# Minibinder for a YdhG-like domain protein: interface and mutations

## The starting design and how it sits

The target is a YdhG-like domain-containing protein from Psychroflexus. The binder is a 72-residue minibinder.

Target sequence: MSNKTQPTKASVSDFLNQIENDTQKQDCIKLNHFFKKVSSKEPTLWGSVIIGYGDYHYKYKSGREGDWFQLGYSPRKAYTSLYVYHNTPENKKLLEKLGKFKMGKSCINIKYLEDIELSVLKEICLNSIQFLNETYTDE

Starting design: QEEEDDFDREFRRYQRQLREQLALLAEAMREARTVEEAERAGERLQARFPEVPRQDLEEEYDEALLEVKRRQ

A model of the two together, with the target as the first chain:
Amino acid sequence: MSNKTQPTKASVSDFLNQIENDTQKQDCIKLNHFFKKVSSKEPTLWGSVIIGYGDYHYKYKSGREGDWFQLGYSPRKAYTSLYVYHNTPENKKLLEKLGKFKMGKSCINIKYLEDIELSVLKEICLNSIQFLNETYTDE
Amino acid sequence: QEEEDDFDREFRRYQRQLREQLALLAEAMREARTVEEAERAGERLQARFPEVPRQDLEEEYDEALLEVKRRQ
């Protein structure tokens, strides 16, 4: 077990209220409502900067294992990272309809929530939850 | 357009850190003699490149650790 980022009992509401940029704060408040609805889970602050929803236990071929959130997001200095993507054929096609973003290695990065289509994001999230549930069913 | 410049700038910083970390990870994993050495090297690189979340590199870490384990 080597993952340093773990769930905490810190207040997500306090974390959101401390976001300095007003537009990003409001976007993150909207994302909190969005993820609660899509996941049917309450938010948890993972580490100091990631708001996550749900969890799963992973086991890699190397023997590495640990716990992680199913969906999440993190406000960064100049953009918001959405941890919602698993590379499936369905999600790959949905990215073409999502809107304006920059793809990181495993996260979708957005400047403003209004730059993306929430209905498309919802489909990506649901596909990703299903993928995780099918992949890590031994949990 | 300052907000767009900030987004572009910080995202390029992330991309540069990702490329640098991947290169150093590959080198460190070739040199590691045990799984413990490989894991410690990975932890140092994670701390060195804070803009790159650990989960961005999970597949690369797993493959590298498998290779080190084979040599050990």
């Amino acid at each position: 077990m080597s993952n340093k980022t773990q769930p905490t009992k810190a207040s997500v509401s306090d974390f959101l209220n401390q976001i300095e940029n007003d537009t990003q704060k409001q976007d993150c408040i909207k994302l909190n409502h969005f993820f609660k609805k899509v996941s049917s889970k309450e938010p948890t602050l993972w580490g100091s900067v990631i708001i996550g929803y749900g969890d799963y236990h992973y086991k890699y071929k190397s023997g590495r294992e640990g716990d992680w959130f199913q969906l999440g997001y993190s406000p960064r200095k100049a953009y918001t990272s959405l941890y919602v993507y698993h590379n499936t054929p369905e999600n790959k096609k949905l990215l073409e309809k999502l809107g304006k973003f920059k793809m990181g290695k495993s996260c979708i990065n957005i400047k403003y929530l209004e730059d993306i289509e929430l209905s498309v994001l919802k489909e990506i999230c649901l596909n990703s939850i299903q993928f995780l549930n099918e992949t890590y069913t031994d949990e | 357009q300052e907000e767009e410049d900030d987004f572009d700038r910080e995202f390029r910083r992330y991309q540069r850190q990702l490329r640098e970390q991947l290169a150093l990870l590959a080198e460190a994993m070739r040199e590691a003699r045990t799984v413990e050495e490989a894991e410690r090297a990975g932890e140092r690189l994670q701390a060195r490149f804070p803009e790159v979340p650990r989960q961005d590199l999970e597949e690369e870490y797993d493959e590298a650790l498998l290779e080190v384990k084979r040599r050990q």

All structures and effects on this page come from computation, not from experiments, and whether any of these designs really binds is unknown.

In the starting model, helices 1 and 3 of the binder do most of the work. On helix 1, binder Phe7 packs against target Tyr79, Lys102, Asn109, Ile110 and Lys111, Phe11 lies over Lys102 to Gly104, and Asp8 forms a salt bridge with Lys102. On helix 3, Gln55 packs on target Trp68 and Tyr83, while Asp56 hydrogen-bonds to Ser106. Glu58 and Glu60 form salt bridges with target Arg64 and Lys105, and Asp62 hydrogen-bonds to Ser62. Binder Arg54 sits close to target Arg64, which has the same charge. This face of the target is rich in lysine and arginine, with aromatic residues among them.

## Gln55Met + Leu66Ile

This pair of helix 3 mutations is predicted to be beneficial, and both enter the parent. Gln55 packs on target Trp68 and Tyr83; Met55 keeps those contacts and adds Ser106. Ile66 stays on Lys61 and Ser62, as Leu66 did. A likely reason is that methionine, being less polar than glutamine, suits the aromatic pair better, though the two mutations are not tested apart.

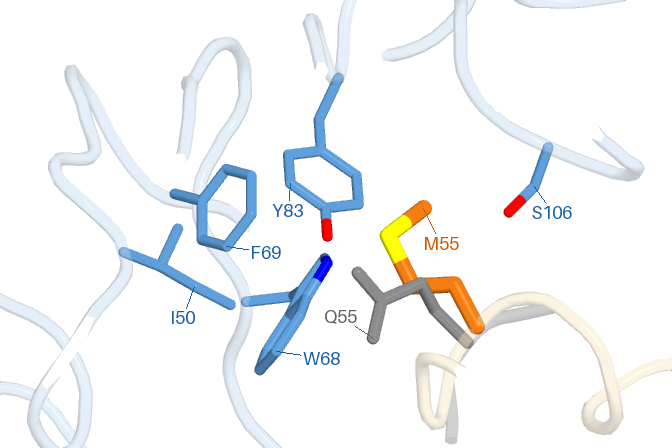
Close-up of Gln55Met near target Trp68, Tyr83 and Ser106, with the old side chain in gray, the new one in orange and the target's residues in blue. Throughout, dashed lines are the polar contacts of just the one model drawn; the text follows the consensus of the predictions, so the two can differ.

## Leu22Ile + Glu58Ser

The predicted effect is negative, so the parent stays as it is. Leu22, on helix 1, has only a marginal contact with target Lys105, and Ile22 has none that lasts. On helix 3, Glu58 forms a salt bridge with target Arg64. Ser58 still packs on Tyr60, and its backbone hydrogen-bonds to Arg64, but serine has no charge to offer the arginine, which may be part of the cost.

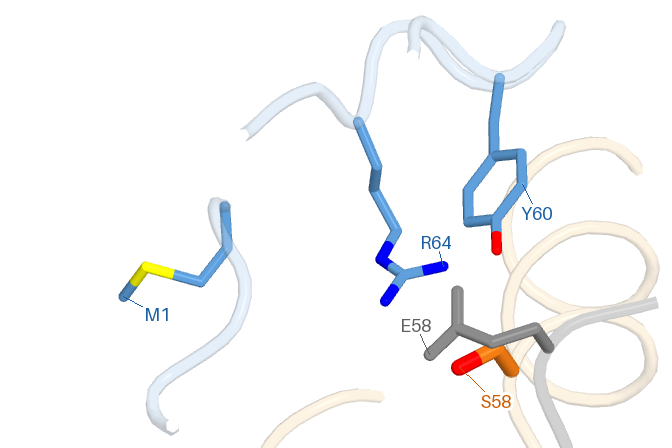
Close-up of Glu58Ser with target Met1, Tyr60 and Arg64.

## Glu43Tyr + Lys69Tyr

Together these mutations are predicted to be deleterious, and neither is kept. Tyr43, on helix 2, actually gains packing on target Met1 and Lys4, where Glu43 has little contact. At the end of helix 3, however, the Lys69 side chain hydrogen-bonds to the backbone of target Ser62, and Tyr69 makes no lasting contact. That lost polar contact may outweigh the gain at 43.

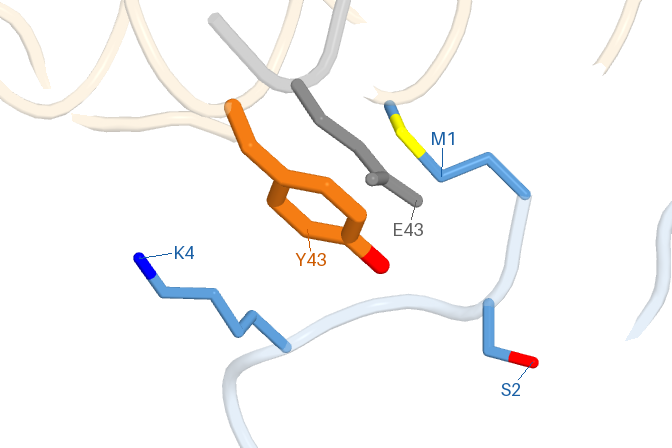
Close-up of Glu43Tyr with target Met1, Ser2 and Lys4.

## Tyr61Gln + Leu65Asn

This helix 3 pair is predicted to be strongly deleterious and is dropped. In the parent, the Tyr61 side chain hydrogen-bonds to the backbone of target Met1 and packs on Met1 and Arg64, while Leu65 also packs on Arg64. For the variant, the model finds no reliable placement on the target, so its new contacts cannot be read. Both replacements are more polar and give up packing surface, which may be why.

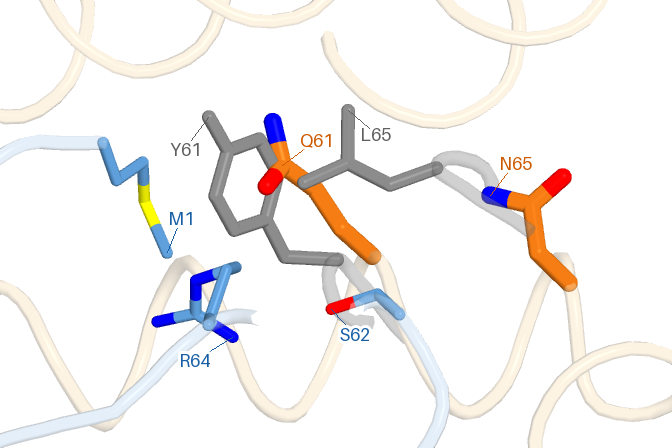
Close-up of Tyr61Gln and Leu65Asn, with the variant laid onto the earlier design's pose, near target Met1, Ser62 and Arg64.

## Phe7Asp + Asp56Tyr

A large negative effect is predicted here, and the parent is unchanged. Phe7 has a broad packing surface on helix 1; Asp7 keeps only a salt bridge with target Lys111. Tyr56 gains a hydrogen bond to Trp68 and packs on Trp68, Tyr83 and Ser106, but the hydrogen bonds of Asp56 to Lys105 and Ser106 are gone. The whole binder also shifts. Replacing a large aromatic with a small charged residue at 7 probably contributes.

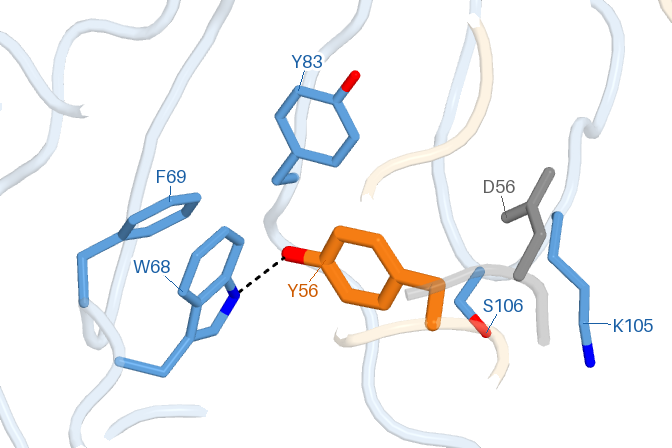
Close-up of Asp56Tyr with target Trp68, Tyr83, Lys105 and Ser106.

## Pro53Ala + Met55Arg

The prediction for this pair is deleterious, and the parent carries on without it. Pro53, in the loop before helix 3, packs on target Tyr83, which Ala53 hardly reaches. Arg55 hydrogen-bonds to target Tyr56 and Tyr60 and still packs on Trp68, but it loses Tyr83 and Ser106. A charged side chain is probably a poorer match than methionine for this aromatic spot.

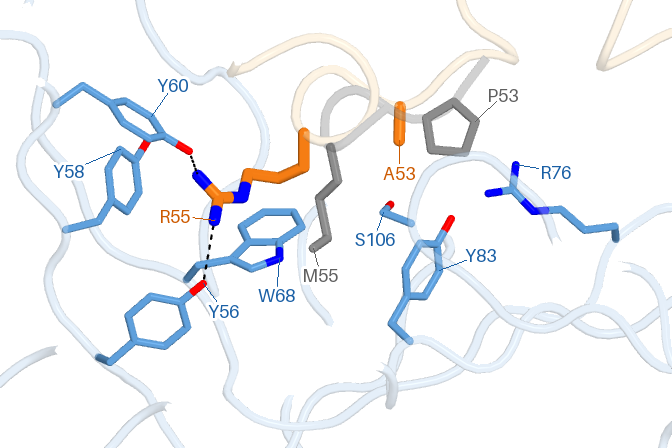
Close-up of Met55Arg and Pro53Ala with target Tyr56, Tyr60, Trp68 and Tyr83.

## Glu60Asp + Tyr61His

Predicted to be strongly deleterious, this round leaves the parent untouched. Glu60 forms a salt bridge with target Lys105, and its neighbor Tyr61 contacts Met1 and Arg64. Asp60 keeps the negative charge, yet the variant has no trustworthy pose. The shorter acid may reach Lys105 less well, and histidine is smaller than tyrosine, but the round cannot separate the two.

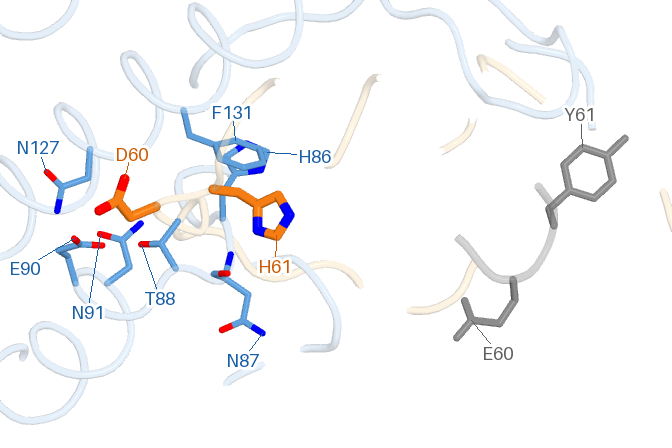
Close-up of Glu60Asp and Tyr61His, with the variant laid onto the earlier design's pose, showing target His86, Asn87, Glu90 and Phe131.

## Asp6Leu + Phe7Thr

These neighboring helix 1 mutations have a negative predicted effect and are not carried forward. Leu6 gains packing on target Ala78. Thr7 hydrogen-bonds to the backbone of Ala78 but packs only on Lys111, losing Tyr79, Lys102, Asn109 and Ile110. The pose shifts, and the salt bridge between binder Asp8 and target Lys102 disappears. Threonine is probably too small to fill the space phenylalanine covers.

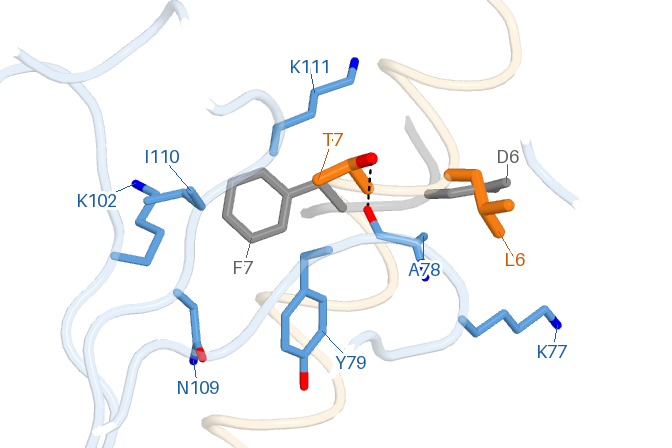
Close-up of Phe7Thr and Asp6Leu with target Ala78, Tyr79, Lys102, Ile110 and Lys111.

## Met55Tyr + Asp56Ala

This pair is predicted to be neutral, and the parent keeps Met55 and Asp56. Tyr55 packs on target Ser106 but no longer on Trp68 or Tyr83, and Ala56 packs on Lys105 without the hydrogen bonds to Ser106. The binder shifts: Tyr14 and Leu18 lose their contacts around Lys105, while Asp8 packs on Lys102, Tyr14 on Arg76 and Glu43 on Lys4. Gains elsewhere may offset the losses.

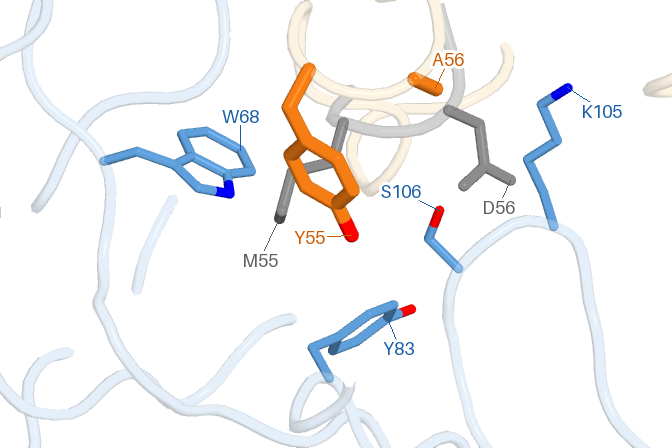
Close-up of Met55Tyr and Asp56Ala, with the old binder laid onto the new pose, near target Trp68, Tyr83, Lys105 and Ser106.

## Glu60Leu + Tyr61Ser

The predicted effect is negative and large, so neither mutation is adopted. The parent pairs Glu60 with target Lys105 and sets Tyr61 against Met1 and Arg64. Once more the model gives no dependable pose to read. Leucine cannot form the salt bridge, and serine lacks tyrosine's aromatic ring; either change could plausibly hurt.

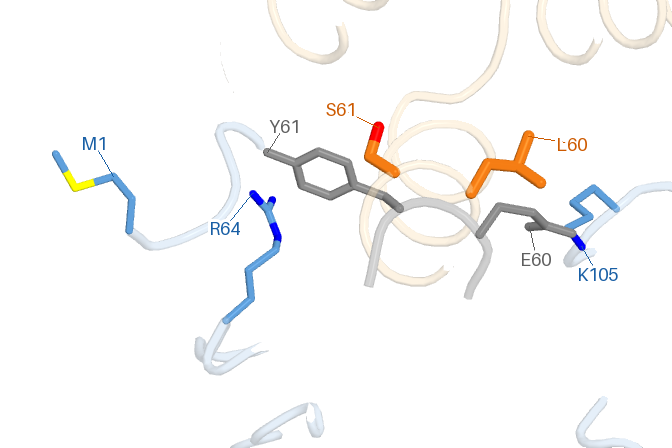
Close-up of Tyr61Ser and Glu60Leu with target Met1, Arg64 and Lys105.

## Met55Arg + Leu65Phe

Here the computed outcome is deleterious, and the parent stands. Arg55 hydrogen-bonds to target Tyr56 and packs on Trp68, again losing Tyr83 and Ser106. Phe65 packs on Arg64 just as Leu65 does, although binder Tyr61 loses its own packing there. As before, putting a charge in place of methionine beside these aromatics is a plausible cause.

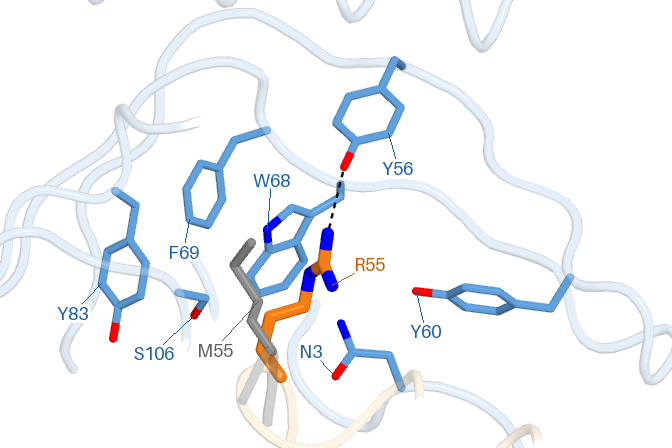
Close-up of Met55Arg with target Tyr56, Trp68, Tyr83 and Ser106.

## Glu4Leu + Arg54Glu

This combination is predicted to be beneficial, and both mutations join the parent. Leu4, near the start of the chain, packs on target Lys111, where Glu4 has no lasting contact. At the start of helix 3, Arg54 hydrogen-bonds to the backbone of Ser2 but lies near the like-charged Arg64. Glu54 packs on Asn3 and Lys4 and hydrogen-bonds to the backbones of Lys4 and Thr5 and to the Thr5 side chain. An acid probably suits this basic surface better than an arginine, though Leu4 may contribute too.

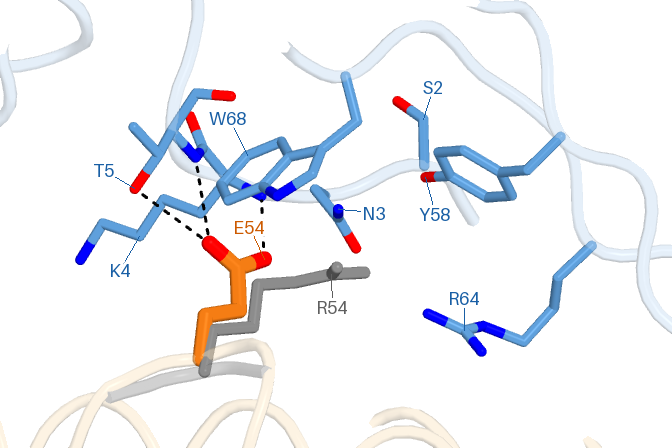
Close-up of Arg54Glu with target Ser2, Asn3, Lys4, Thr5 and Arg64.

## Glu43Asp + Phe49Tyr

The model sees these mutations as neutral, and the parent keeps Glu43 and Phe49. On helix 2, Glu43 packs on target Met1, while Asp43 packs on Lys4 instead. Residue 49, in the loop after helix 2, has no lasting target contact as either phenylalanine or tyrosine. With the charge at 43 kept and little else altered, a small effect is unsurprising.

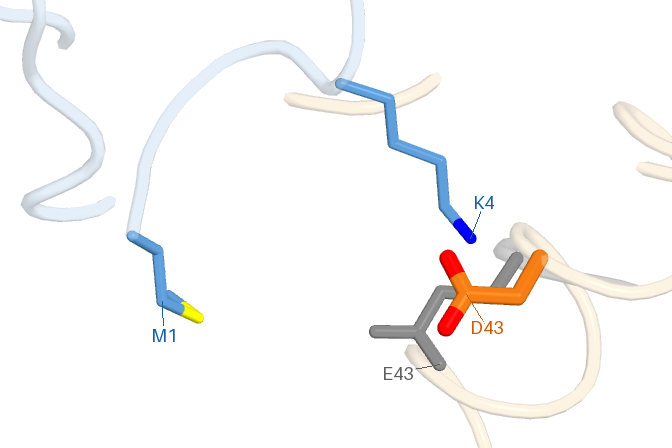
Close-up of Glu43Asp with target Met1 and Lys4.

## Glu54Leu + Glu60Ile

Strongly deleterious is the prediction for this pair, and both glutamates stay. Leu54 packs only on target Asn3, without the hydrogen bonds to Lys4 and Thr5. Ile60 has just a marginal contact with Lys105 in place of a salt bridge. On helix 1, Phe11 and Leu18 also lose packing. Removing two negative charges from a lysine-rich surface is a likely cause, but the shares cannot be divided.

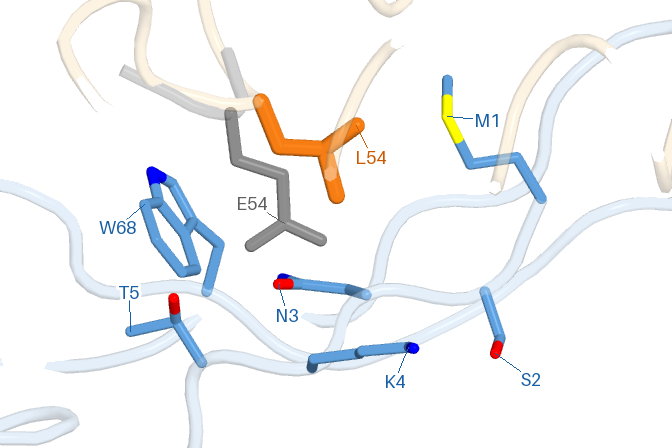
Close-up of Glu54Leu with target Asn3, Lys4 and Thr5.

## Phe49Tyr + Glu51Asp

A positive effect is predicted for these two loop mutations, and both become part of the parent. Tyr49 has no lasting target contact, like Phe49 before it. The backbone of Glu51 hydrogen-bonds to target Arg76; Asp51 only just reaches that residue. Nearby, Pro53 gains packing on Cys107, while Phe11 loses Tyr79. These contacts do not clearly explain the improvement.

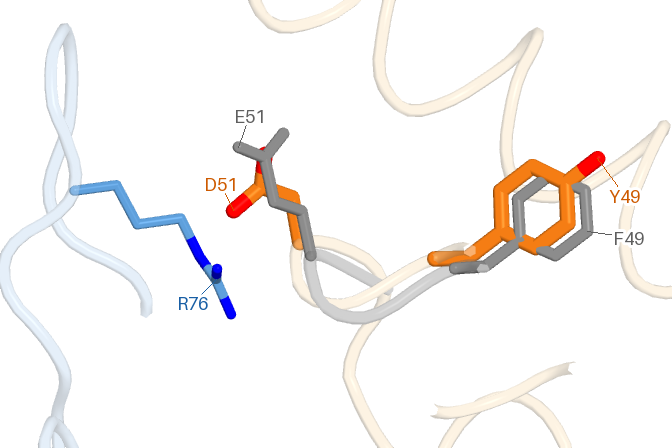
Close-up of Glu51Asp and Phe49Tyr with target Arg76.

## Glu39Tyr + Glu58Gln

This round is predicted to be neutral, so the parent retains both glutamates. Residue 39, on helix 2, packs on target Met1 either way. At 58, the salt bridge with Arg64 gives way to side-chain hydrogen bonds from Gln58 to Asn3 and Arg64. Glutamine is uncharged but still polar and of similar size, which may be enough here.

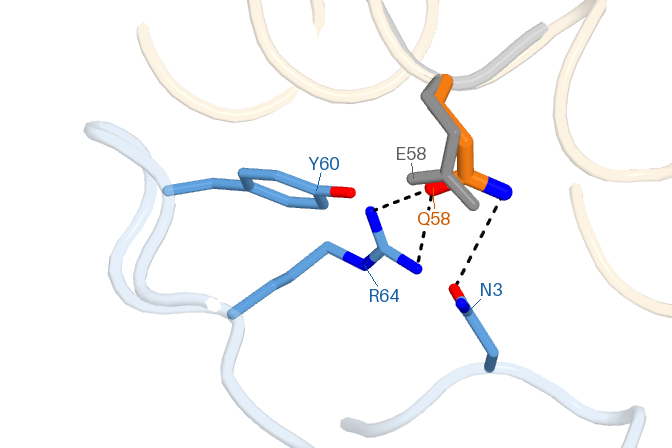
Close-up of Glu58Gln with target Asn3, Tyr60 and Arg64.

## Glu54Met + Ile66Trp

Both mutations are rejected, as the pair is predicted to be strongly deleterious. Met54 has no lasting contact, so the packing and hydrogen bonds of Glu54 around target Asn3, Lys4 and Thr5 all go. Trp66 packs on Ser62 but not Lys61, and Pro53 loses Tyr83 and Cys107. Methionine cannot replace the acid's charge, and tryptophan may be too bulky at 66.

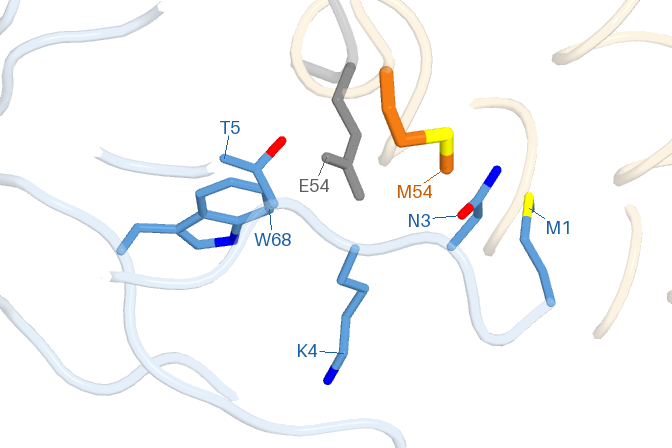
Close-up of Glu54Met with target Asn3, Lys4 and Thr5.

## Phe7Lys + Pro53Tyr

The predicted effect is strongly negative, and the parent keeps Phe7 and Pro53. Phe7 packs across target Tyr79, Lys102, Asn109, Ile110 and Lys111, and Pro53 packs on Tyr83 and Cys107. The variant's placement is too uncertain to interpret. Lysine at 7 would put a positive charge where the parent faces two target lysines, a likely source of repulsion; the part played by Tyr53 is unclear.

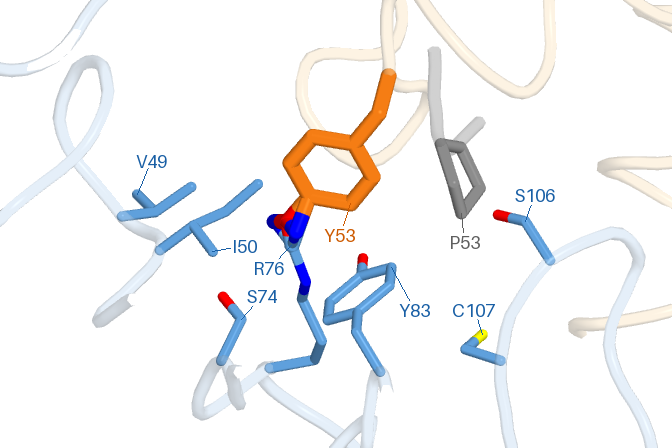
Close-up of Pro53Tyr with target Arg76, Tyr83, Ser106 and Cys107.

## Asp62Trp + Lys69Asn

This helix 3 pair is predicted to be strongly deleterious, and the parent remains unchanged. The Asp62 side chain hydrogen-bonds to the backbones of target Lys61 and Ser62 and to the Ser62 side chain, and forms a salt bridge with Arg64. Trp62 only packs on Ser62 and Arg64. Asn69 loses the hydrogen bond that Lys69 makes to the backbone of Ser62. Trading an acid for a large uncharged ring probably hurts beside Arg64.

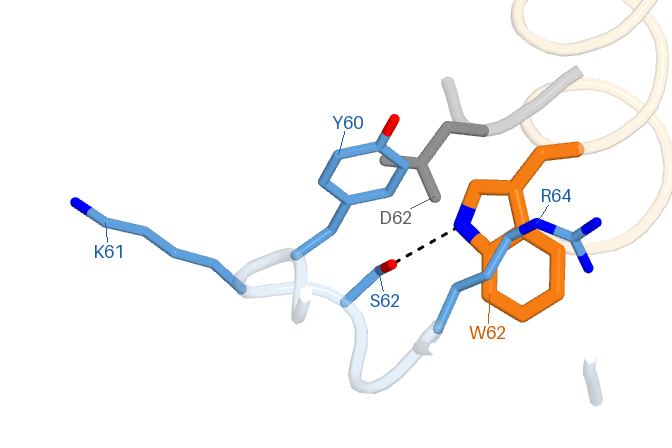
Close-up of Asp62Trp with target Tyr60, Lys61, Ser62 and Arg64.

## The best design

The best design is the parent from Phe49Tyr + Glu51Asp. It carries Glu4Leu, Phe49Tyr, Glu51Asp, Arg54Glu, Gln55Met and Leu66Ile, and is predicted to be far better than the starting design.

Final design: QEELDDFDREFRRYQRQLREQLALLAEAMREARTVEEAERAGERLQARYPDVPEMDLEEEYDEALIEVKRRQ

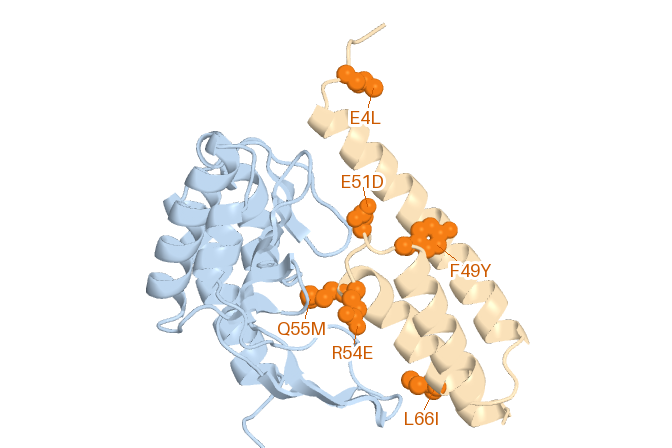
The whole final complex, with the target in pale blue, the binder in pale orange and the side chains that differ from the start as orange spheres.

## What this target wants from a binder

The predictions favor a binder that sets acids against the target's basic residues and keeps hydrophobic side chains for its aromatic and nonpolar patches. Since every round changes two residues, most of these lessons are tendencies rather than isolated effects.

On helix 1, position 7 favors a large aromatic. Aspartate, threonine and lysine there all appear in unfavorable pairs, so small or charged side chains are best avoided.

On helix 3, glutamate is favored at 54, near target Lys4 and Thr5, and at 60, facing Lys105. Leucine and methionine at 54 both belong to strongly deleterious pairs, as does every replacement tried at 60, even aspartate. Aspartate at 62 suits Ser62 and Arg64. Position 58 looks more flexible: glutamine is tolerated in its pair, while serine falls in a deleterious one. Asp56 makes many contacts, yet alanine there is part of a neutral pair, so it may not be essential.

Methionine is favored at 55, beside Trp68 and Tyr83. Arginine is in a deleterious pair both times it is tried, whereas tyrosine is in a neutral one. Tyr61 and Leu65 are best kept, as their replacements appear only in unfavorable pairs. The same is true of Pro53 in the loop and Lys69 near the end of helix 3. Position 66 accepts isoleucine, but tryptophan is a risk.

Helix 2 matters less in these models: at 39 and 43, some changes are tolerated. Above all, the predictions advise against giving up acids that face the target's lysines and arginines, and against putting charge where the binder meets its aromatic surface.